# Side-chain changes in a minibinder for a HIRAN domain-containing protein

The target is a HIRAN domain-containing protein from an Acidobacteriota bacterium.

Target sequence: MREVVSGTPPWAGKARIELFGNRDVAIVGTSYHQDVLARIAGDALKRREHVAFTALIVPEPENPHDPNAVAVVADGLGPVGYFGRRDAVRYRAMAAELLRRRAVGACEAFLTGGWTDEATIGVRLEIEGPEDTAQQVRAHRA

Starting binder sequence: ESYPIKILRKKLEKLKGLADELQEEAAGEDDEERRYKRQRLVYAIRFAVRVIRSLIANSDDPDVVLKLARQGFRSLEERMDPDQRRRFLKIVN

In silico complex, binder last:
């Protein structure tokens, strides 16, 4: 069997700008990534434990469906969803600053839901609001 | 580095210690909701410490770093019960 060698992920080799805050931002499209999220969770969500991981924030300006799209990637594991369309617009300044610096964001994320085998697992990001998060990116040396 | 940034680094080290104490206290908490909230706070403190250290290392403007740290500390404070807040403020004030 021939292993398919995928191309370099768009976030590989980029600088990481760490971001923090207490405005939990809900991620959409997680239903398509349940295998990855279940791997992160193990049984901890059924025990009502807080499950955190590092998420990468990856602007996708060439996304054919939405030039504002911002992908969310579980570090070391792969994509887990996107900013919702409204939040992608609200966080445009952050995304623009990341793109200018050829960087991705890195933040704390945590799992939600998944209390039962039938409940889907969601993701929320621990970042600030749009203006403060953009300021955190701008605070880094260009 | 400036004297205010040196002070900030010391506060960050003490905050790591507070997070360790709170984690130990969460392990003894029987109420699932309180344990979850405490666990989430512990992760938030540790991550804020890591991010602020990254800002110190990667910014040319110490006044902006100090401003962002104060904003982050206020955000963390919003998640705290009165005992946690008292212990936290002894470190960051």

All structures and outcomes here are computed predictions, not measurements, and real binding may differ.

## The later part of helix 2 and nearby helix 3

Trial 1 makes the change N58W at the end of the binder's helix 2. N58 rests against the target's H140, and its backbone forms a hydrogen bond with the backbone of the target's R141. Between N58W and the working design, which for now is the starting binder, the predicted advantage goes to the working design by a wide margin. The variant cannot be placed reliably on the target, so its contacts are unknown. Tryptophan may simply be too bulky for this spot, and N58 stays.

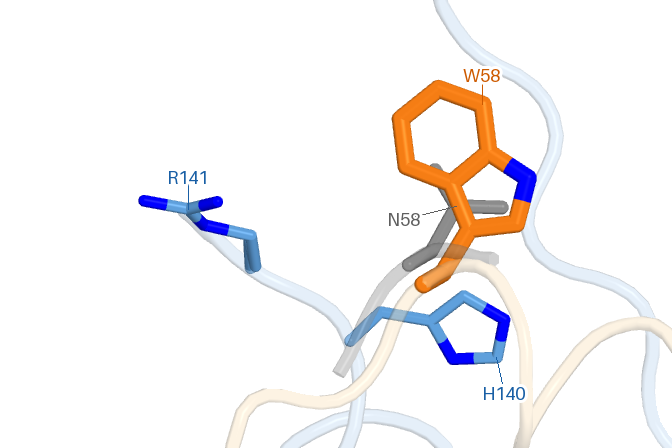
N58W beside the target's H140 and R141, with the old side chain in gray, the new one in orange and target residues in blue. Dashes in these pictures mark polar contacts in a single prediction; the text goes by what most predictions agree on, which may be fewer bonds.

Trial 2 introduces V51Q in helix 2, where the binder's valine lies against the target's E18, L19 and F20. The change is predicted to weaken binding. Glutamine reaches the same residues and adds a hydrogen bond to the backbone of the target's L19, but the binder's A48 loses contact with the target's F20. The longer, polar side chain probably hinders the close approach of the helix, at a cost the new bond does not repay. The change is dropped.

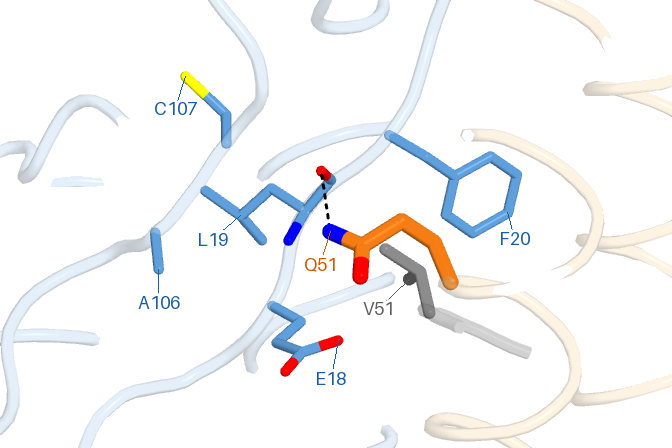
V51Q with the target's E18, L19, F20, A106 and C107.

Trial 3 tests K67T in the binder's helix 3, at a lysine that only grazes the target's Q135. Compared with the working design, K67T is expected to bind about equally well. Threonine makes no lasting contact with the target, which suggests that the lysine's passing contact contributes little. With nothing gained, the working design keeps K67.

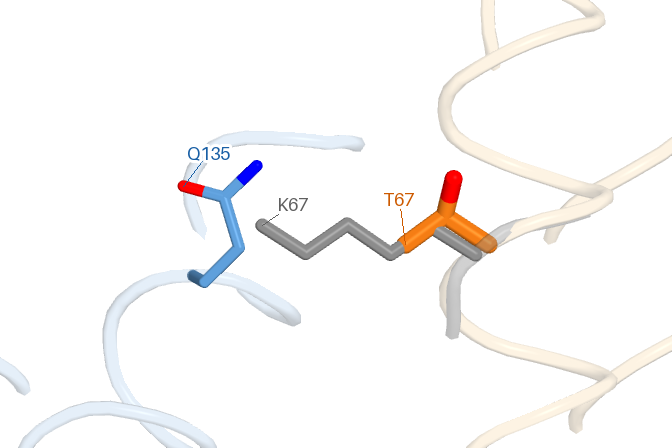
K67T near the target's Q135.

## The early turns of helix 2

Trial 4 makes the change Y36Q. The binder's tyrosine lies against E49 and H50 in a loop of the target. Placed in the working design, Y36Q shifts predicted binding very unfavorably. Glutamine instead touches the target's R48 and forms a hydrogen bond to its backbone, while the binder's Q39 loses its bond to the backbone of the target's H50. The broad aromatic ring likely both covers this loop and helps hold Q39 in register with it. Y36 is retained.

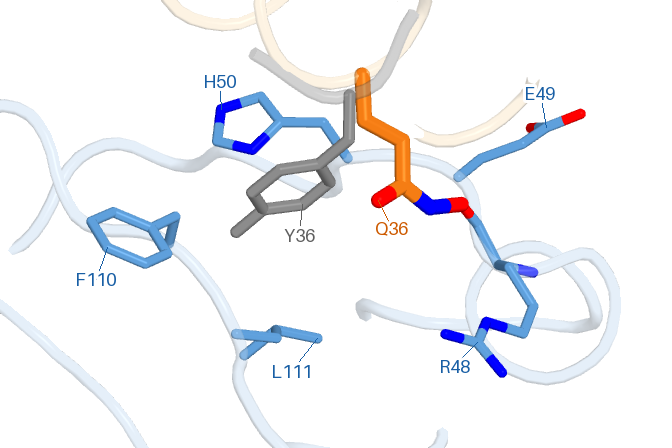
Y36Q with the target's R48, E49, H50, F110 and L111.

Trial 5 tries E33W, replacing a binder glutamate that just brushes the target's R48. The effect of E33W on this binder is to lower its predicted affinity. Tryptophan finds no persistent partner on the target. Losing a negative charge near the arginine may matter, as may leaving a large hydrophobic ring exposed, but the contacts do not settle the question. The change is discarded.

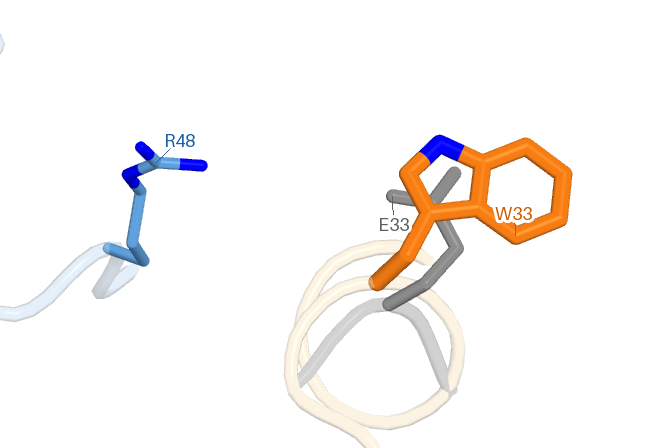
E33W near the target's R48.

## Facing the target's H140, H50 and N22

Trial 6 returns to binder position 58 with N58Q, lengthening by one methylene group the asparagine that meets the target's H140 and R141. In predicted binding, the working design holds a large advantage over N58Q. Yet glutamine keeps both the contact with H140 and the backbone bond to R141, and the binder's R79 gains a salt bridge with the target's D24. These contacts do not explain the loss. Together with trial 1, the result hints that the position tolerates little extra size, and N58 stays.

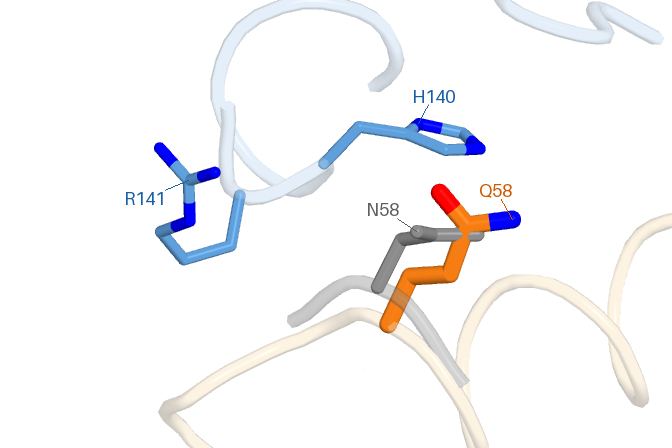
N58Q beside the target's H140 and R141.

Trial 7 introduces Y43H in helix 2, where the binder's tyrosine sits against the target's H50 and A52. The change is predicted to improve binding. Histidine keeps the same partners, and farther away the binder's R79 gains a hydrogen bond to the target's N22. A smaller, more polar ring may settle more comfortably on this surface, although the local contacts alone do not show why it is preferred. Y43H enters the working design.

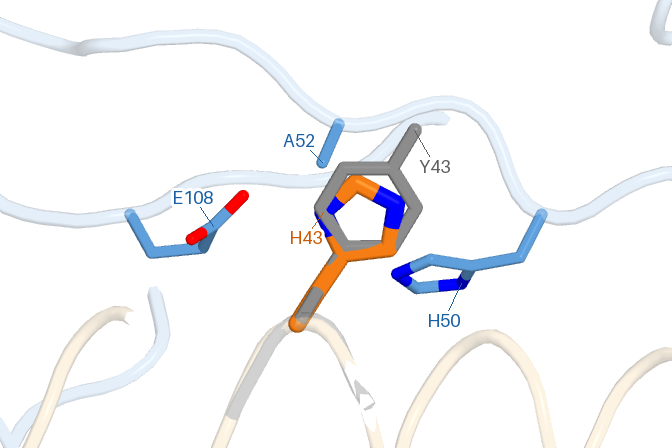
Y43H with the target's H50, A52 and E108.

Trial 8 tests N58Y. In the updated working design, the binder's N58 still makes its backbone hydrogen bond to the target's R141. Against that design, N58Y is expected to bind far worse. The backbone bond survives, but other contacts disappear: the binder's V51 leaves the target's L19, its L55 leaves the target's H140, and its R79 loses the new bond to the target's N22. All three replacements tried here are larger than asparagine, so crowding is a plausible common cause, and this ring may disturb how the helix is seated. The change is rejected.

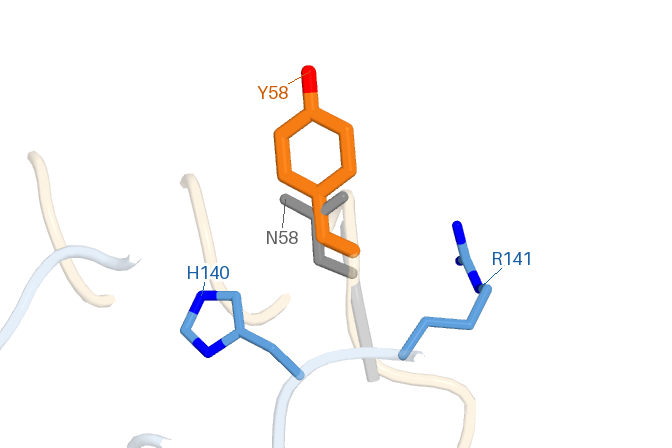
N58Y beside the target's H140 and R141.

Trial 9 makes the change L76M in helix 3, at a binder leucine in only marginal contact with the target's N22. Within the working design, L76M shifts predicted binding favorably. Methionine lies more fully against N22. The binder's G72 gains a backbone hydrogen bond to that same residue, and its S75 now bonds to it through the side chain rather than the backbone. The binder's V64 also meets the target's Q135. A flexible, unbranched side chain probably lets helix 3 fit the N22 loop more closely. L76M is carried forward alongside Y43H.

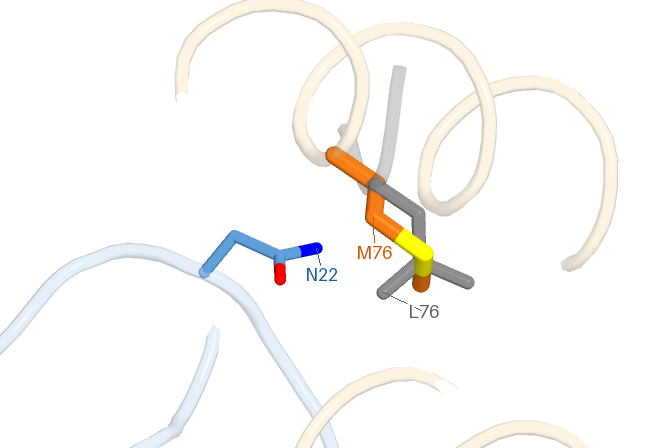
L76M next to the target's N22.

## Along helix 2 and into the following loop

Trial 10 tries Q39L. The binder's glutamine touches the target's H50 and forms a hydrogen bond to its backbone. In this binder, Q39L sharply lowers predicted affinity. Leucine only skims H50, and the binder's H43 loses a contact with the target's E108. Leucine is similar in size to glutamine but has no amide, so it likely leaves a polar backbone group on the target without a partner. Q39 is kept.

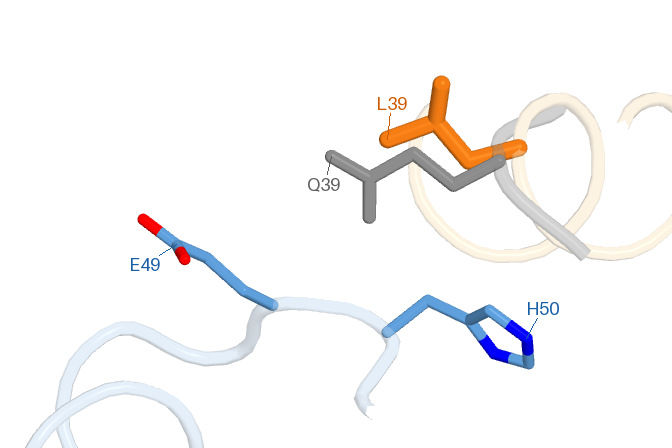
Q39L with the target's E49 and H50.

Trial 11 introduces L55V, late in helix 2, where the binder's leucine rests on the target's H140. Between L55V and the working design, the predicted advantage lies heavily with the working design. Valine scarcely reaches the target's A139 and H140. Helix 3 also rearranges its contacts: the binder's V64 and L68 leave the target's Q135, and its G72 loses the bond to the target's N22. New contacts, from binder V64, E78 and R79 to target A139, N22 and G21 respectively, apparently do not compensate. Valine is probably too short to fill the space, and its branching next to the backbone suits a helix less well. L55 remains.

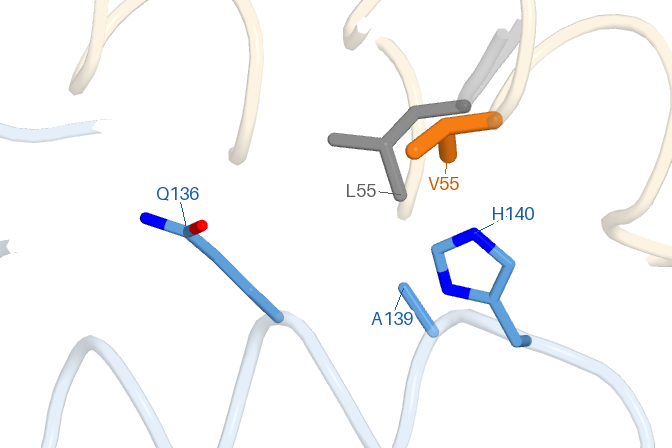
L55V with the target's Q136, A139 and H140.

Trial 12 tests S59F in the loop after helix 2. The hydroxyl of the binder's serine forms a hydrogen bond to the backbone of the target's A139. The change is predicted to weaken binding greatly. No dependable arrangement of the complex emerges, so new contacts cannot be assigned. Phenylalanine cannot make the serine's bond and likely lacks room so close to the target's backbone. The change is set aside.

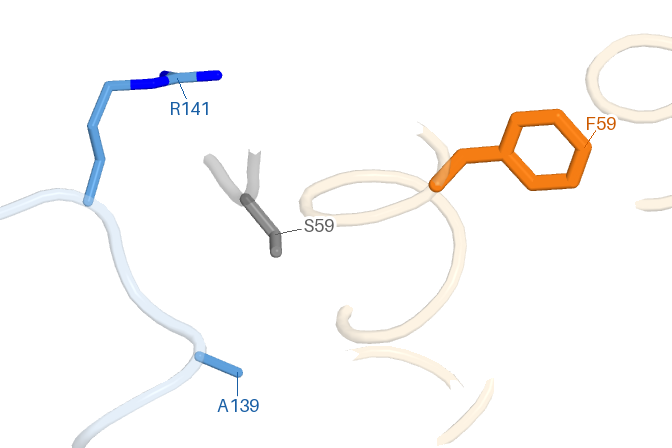
S59F laid onto the earlier design's pose, with the target's A139 and R141.

Trial 13 makes the change F47L in the middle of helix 2, where the binder's ring spans the target's F20, C107 and E108. Relative to the working design, F47L is expected to bind worse. Leucine reaches only F20. The binder's H43 also leaves the target's A52, and its G72 and M76 lose their hold on the target's N22, although its R79 gains a salt bridge with the target's D24. The flat ring appears to cover a stretch of target strand that leucine cannot, so F47 stays.

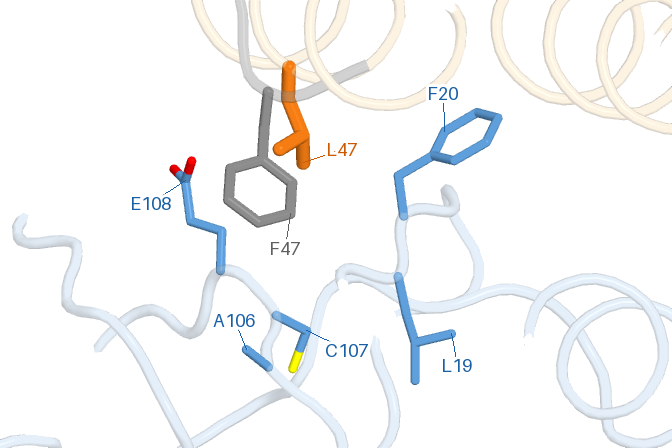
F47L with the target's L19, F20, A106, C107 and E108.

Trial 14 tries S59H, again replacing the binder serine that bonds to the backbone of the target's A139. Put into the working design, S59H causes a large unfavorable shift in predicted binding. Histidine holds no stable contact, and the binder moves on the target. Its Q39 comes away from the target's H50, and its R40 from the target's D24 and F110. Its R35 gains a salt bridge with the target's E49 but also nears the like charge of the target's R47. Since a polar ring fares poorly just as a nonpolar one does, the position probably needs serine's small size as well as its hydroxyl. S59 is retained.

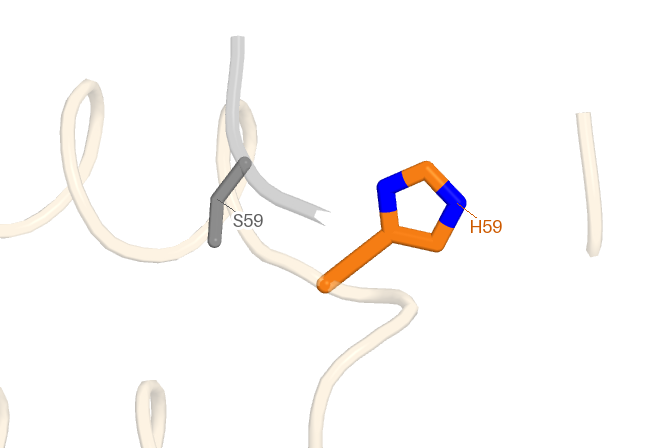
S59H with the old binder laid onto the new pose, and no target residue near enough to be drawn.

## Around the target's F20, N22 and E128

Trial 15 introduces V51A, trimming the binder valine that lies against the target's E18, L19 and F20. For this binder, V51A raises predicted affinity. Alanine still touches E18 and F20, while the binder's R50 settles against the target's E18 and its N58 against the target's H140. The binder's H43 and F47 give up contacts with the target's E108 and F20, respectively. Read with V51Q, this suggests a tight spot where a small side chain lets the helix sit better, and alanine also favors helical structure. V51A joins the working design.

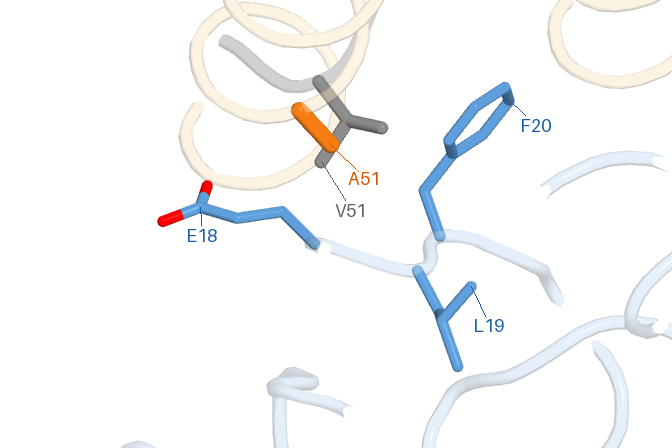
V51A with the target's E18, L19 and F20.

Trial 16 tests G72L in helix 3, where the binder's glycine lightly contacts the target's F20, N22 and E128. Between G72L and the working design, predicted binding favors the working design. Leucine lies against F20, but the binder's I52 loses that residue, and its R50 and A51 no longer rest on the target's E18. New contacts from binder Y36, S54 and S75 to target H50, E18 and N22, respectively, seem not to offset this. The added side chain probably competes for space that helix 2 already uses, so G72 stays.

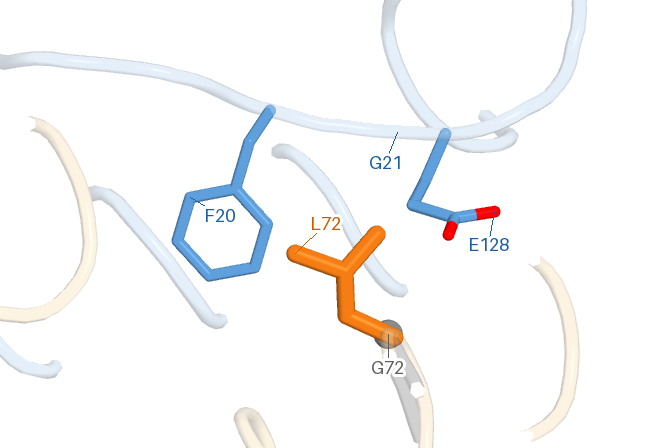
G72L with the target's F20, G21 and E128.

Trial 17 makes the change S75K in helix 3, at a binder serine that forms hydrogen bonds to the target's N22 and E128. The change has essentially no predicted effect on binding. Lysine lies along both residues and forms salt bridges with the target's E128 and D132. The binder's R50 trades close contact with the target's E18 for a hydrogen bond to the target's T54, and the binder's S54 now meets E18. Salt bridges from a flexible lysine may be worth no more than the hydrogen bonds they replace. The working design keeps S75.

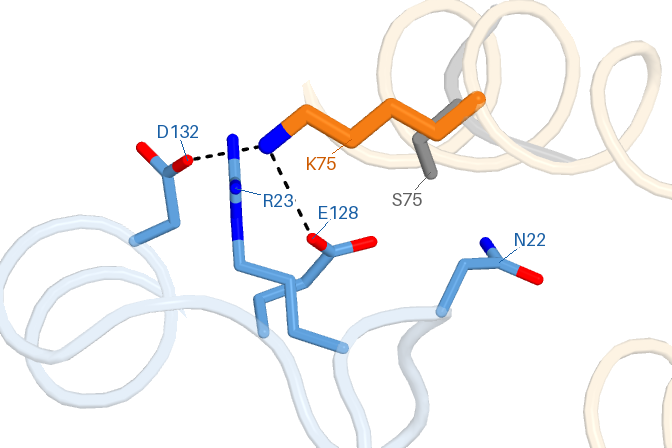
S75K with the target's N22, R23, E128 and D132.

## What the target asks of a binder

The best design overall is Y43H+L76M+V51A, which is predicted to bind far better than the starting binder and has a confidently modelled interface.

Final binder sequence: ESYPIKILRKKLEKLKGLADELQEEAAGEDDEERRYKRQRLVHAIRFAVRAIRSLIANSDDPDVVLKLARQGFRSMEERMDPDQRRRFLKIVN

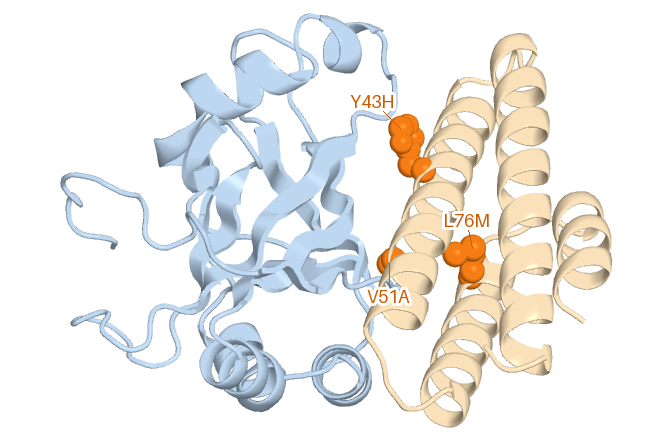
The final complex, with the target in pale blue, the binder in pale orange and the side chains that differ from the start as orange spheres.

Helix 2 carries much of the interface. Against the target's E49 and H50, the predictions favor an aromatic ring at binder position 36 and an amide that can bond to the backbone at 39. Along the neighboring target strands, they favor histidine over tyrosine at binder position 43 and phenylalanine over leucine at 47. Near the target's F20 they favor leaving room, with alanine at binder position 51 and glycine at 72.

The target's A139, H140 and R141 appear especially demanding. Here the predictions favor leucine's reach at binder position 55 and the compact polar side chains of N58 and S59. On helix 3, they prefer methionine to leucine at 76, near the target's N22, while 67 and 75 tolerate the alternatives tried. The binder's R40, R50, D60 and R79 form modelled salt bridges with the target's D24 and E126, E18, R141, and E126, respectively, though no trial tests their worth.

The predictions argue against adding bulk at binder positions 51, 58, 59 and 72, shortening L55, removing the polar groups that meet the target's backbone, or swapping E33 for a large hydrophobic ring. On this target they favor a side chain that fits and preserves its neighbors' contacts over one that merely adds a bond of its own.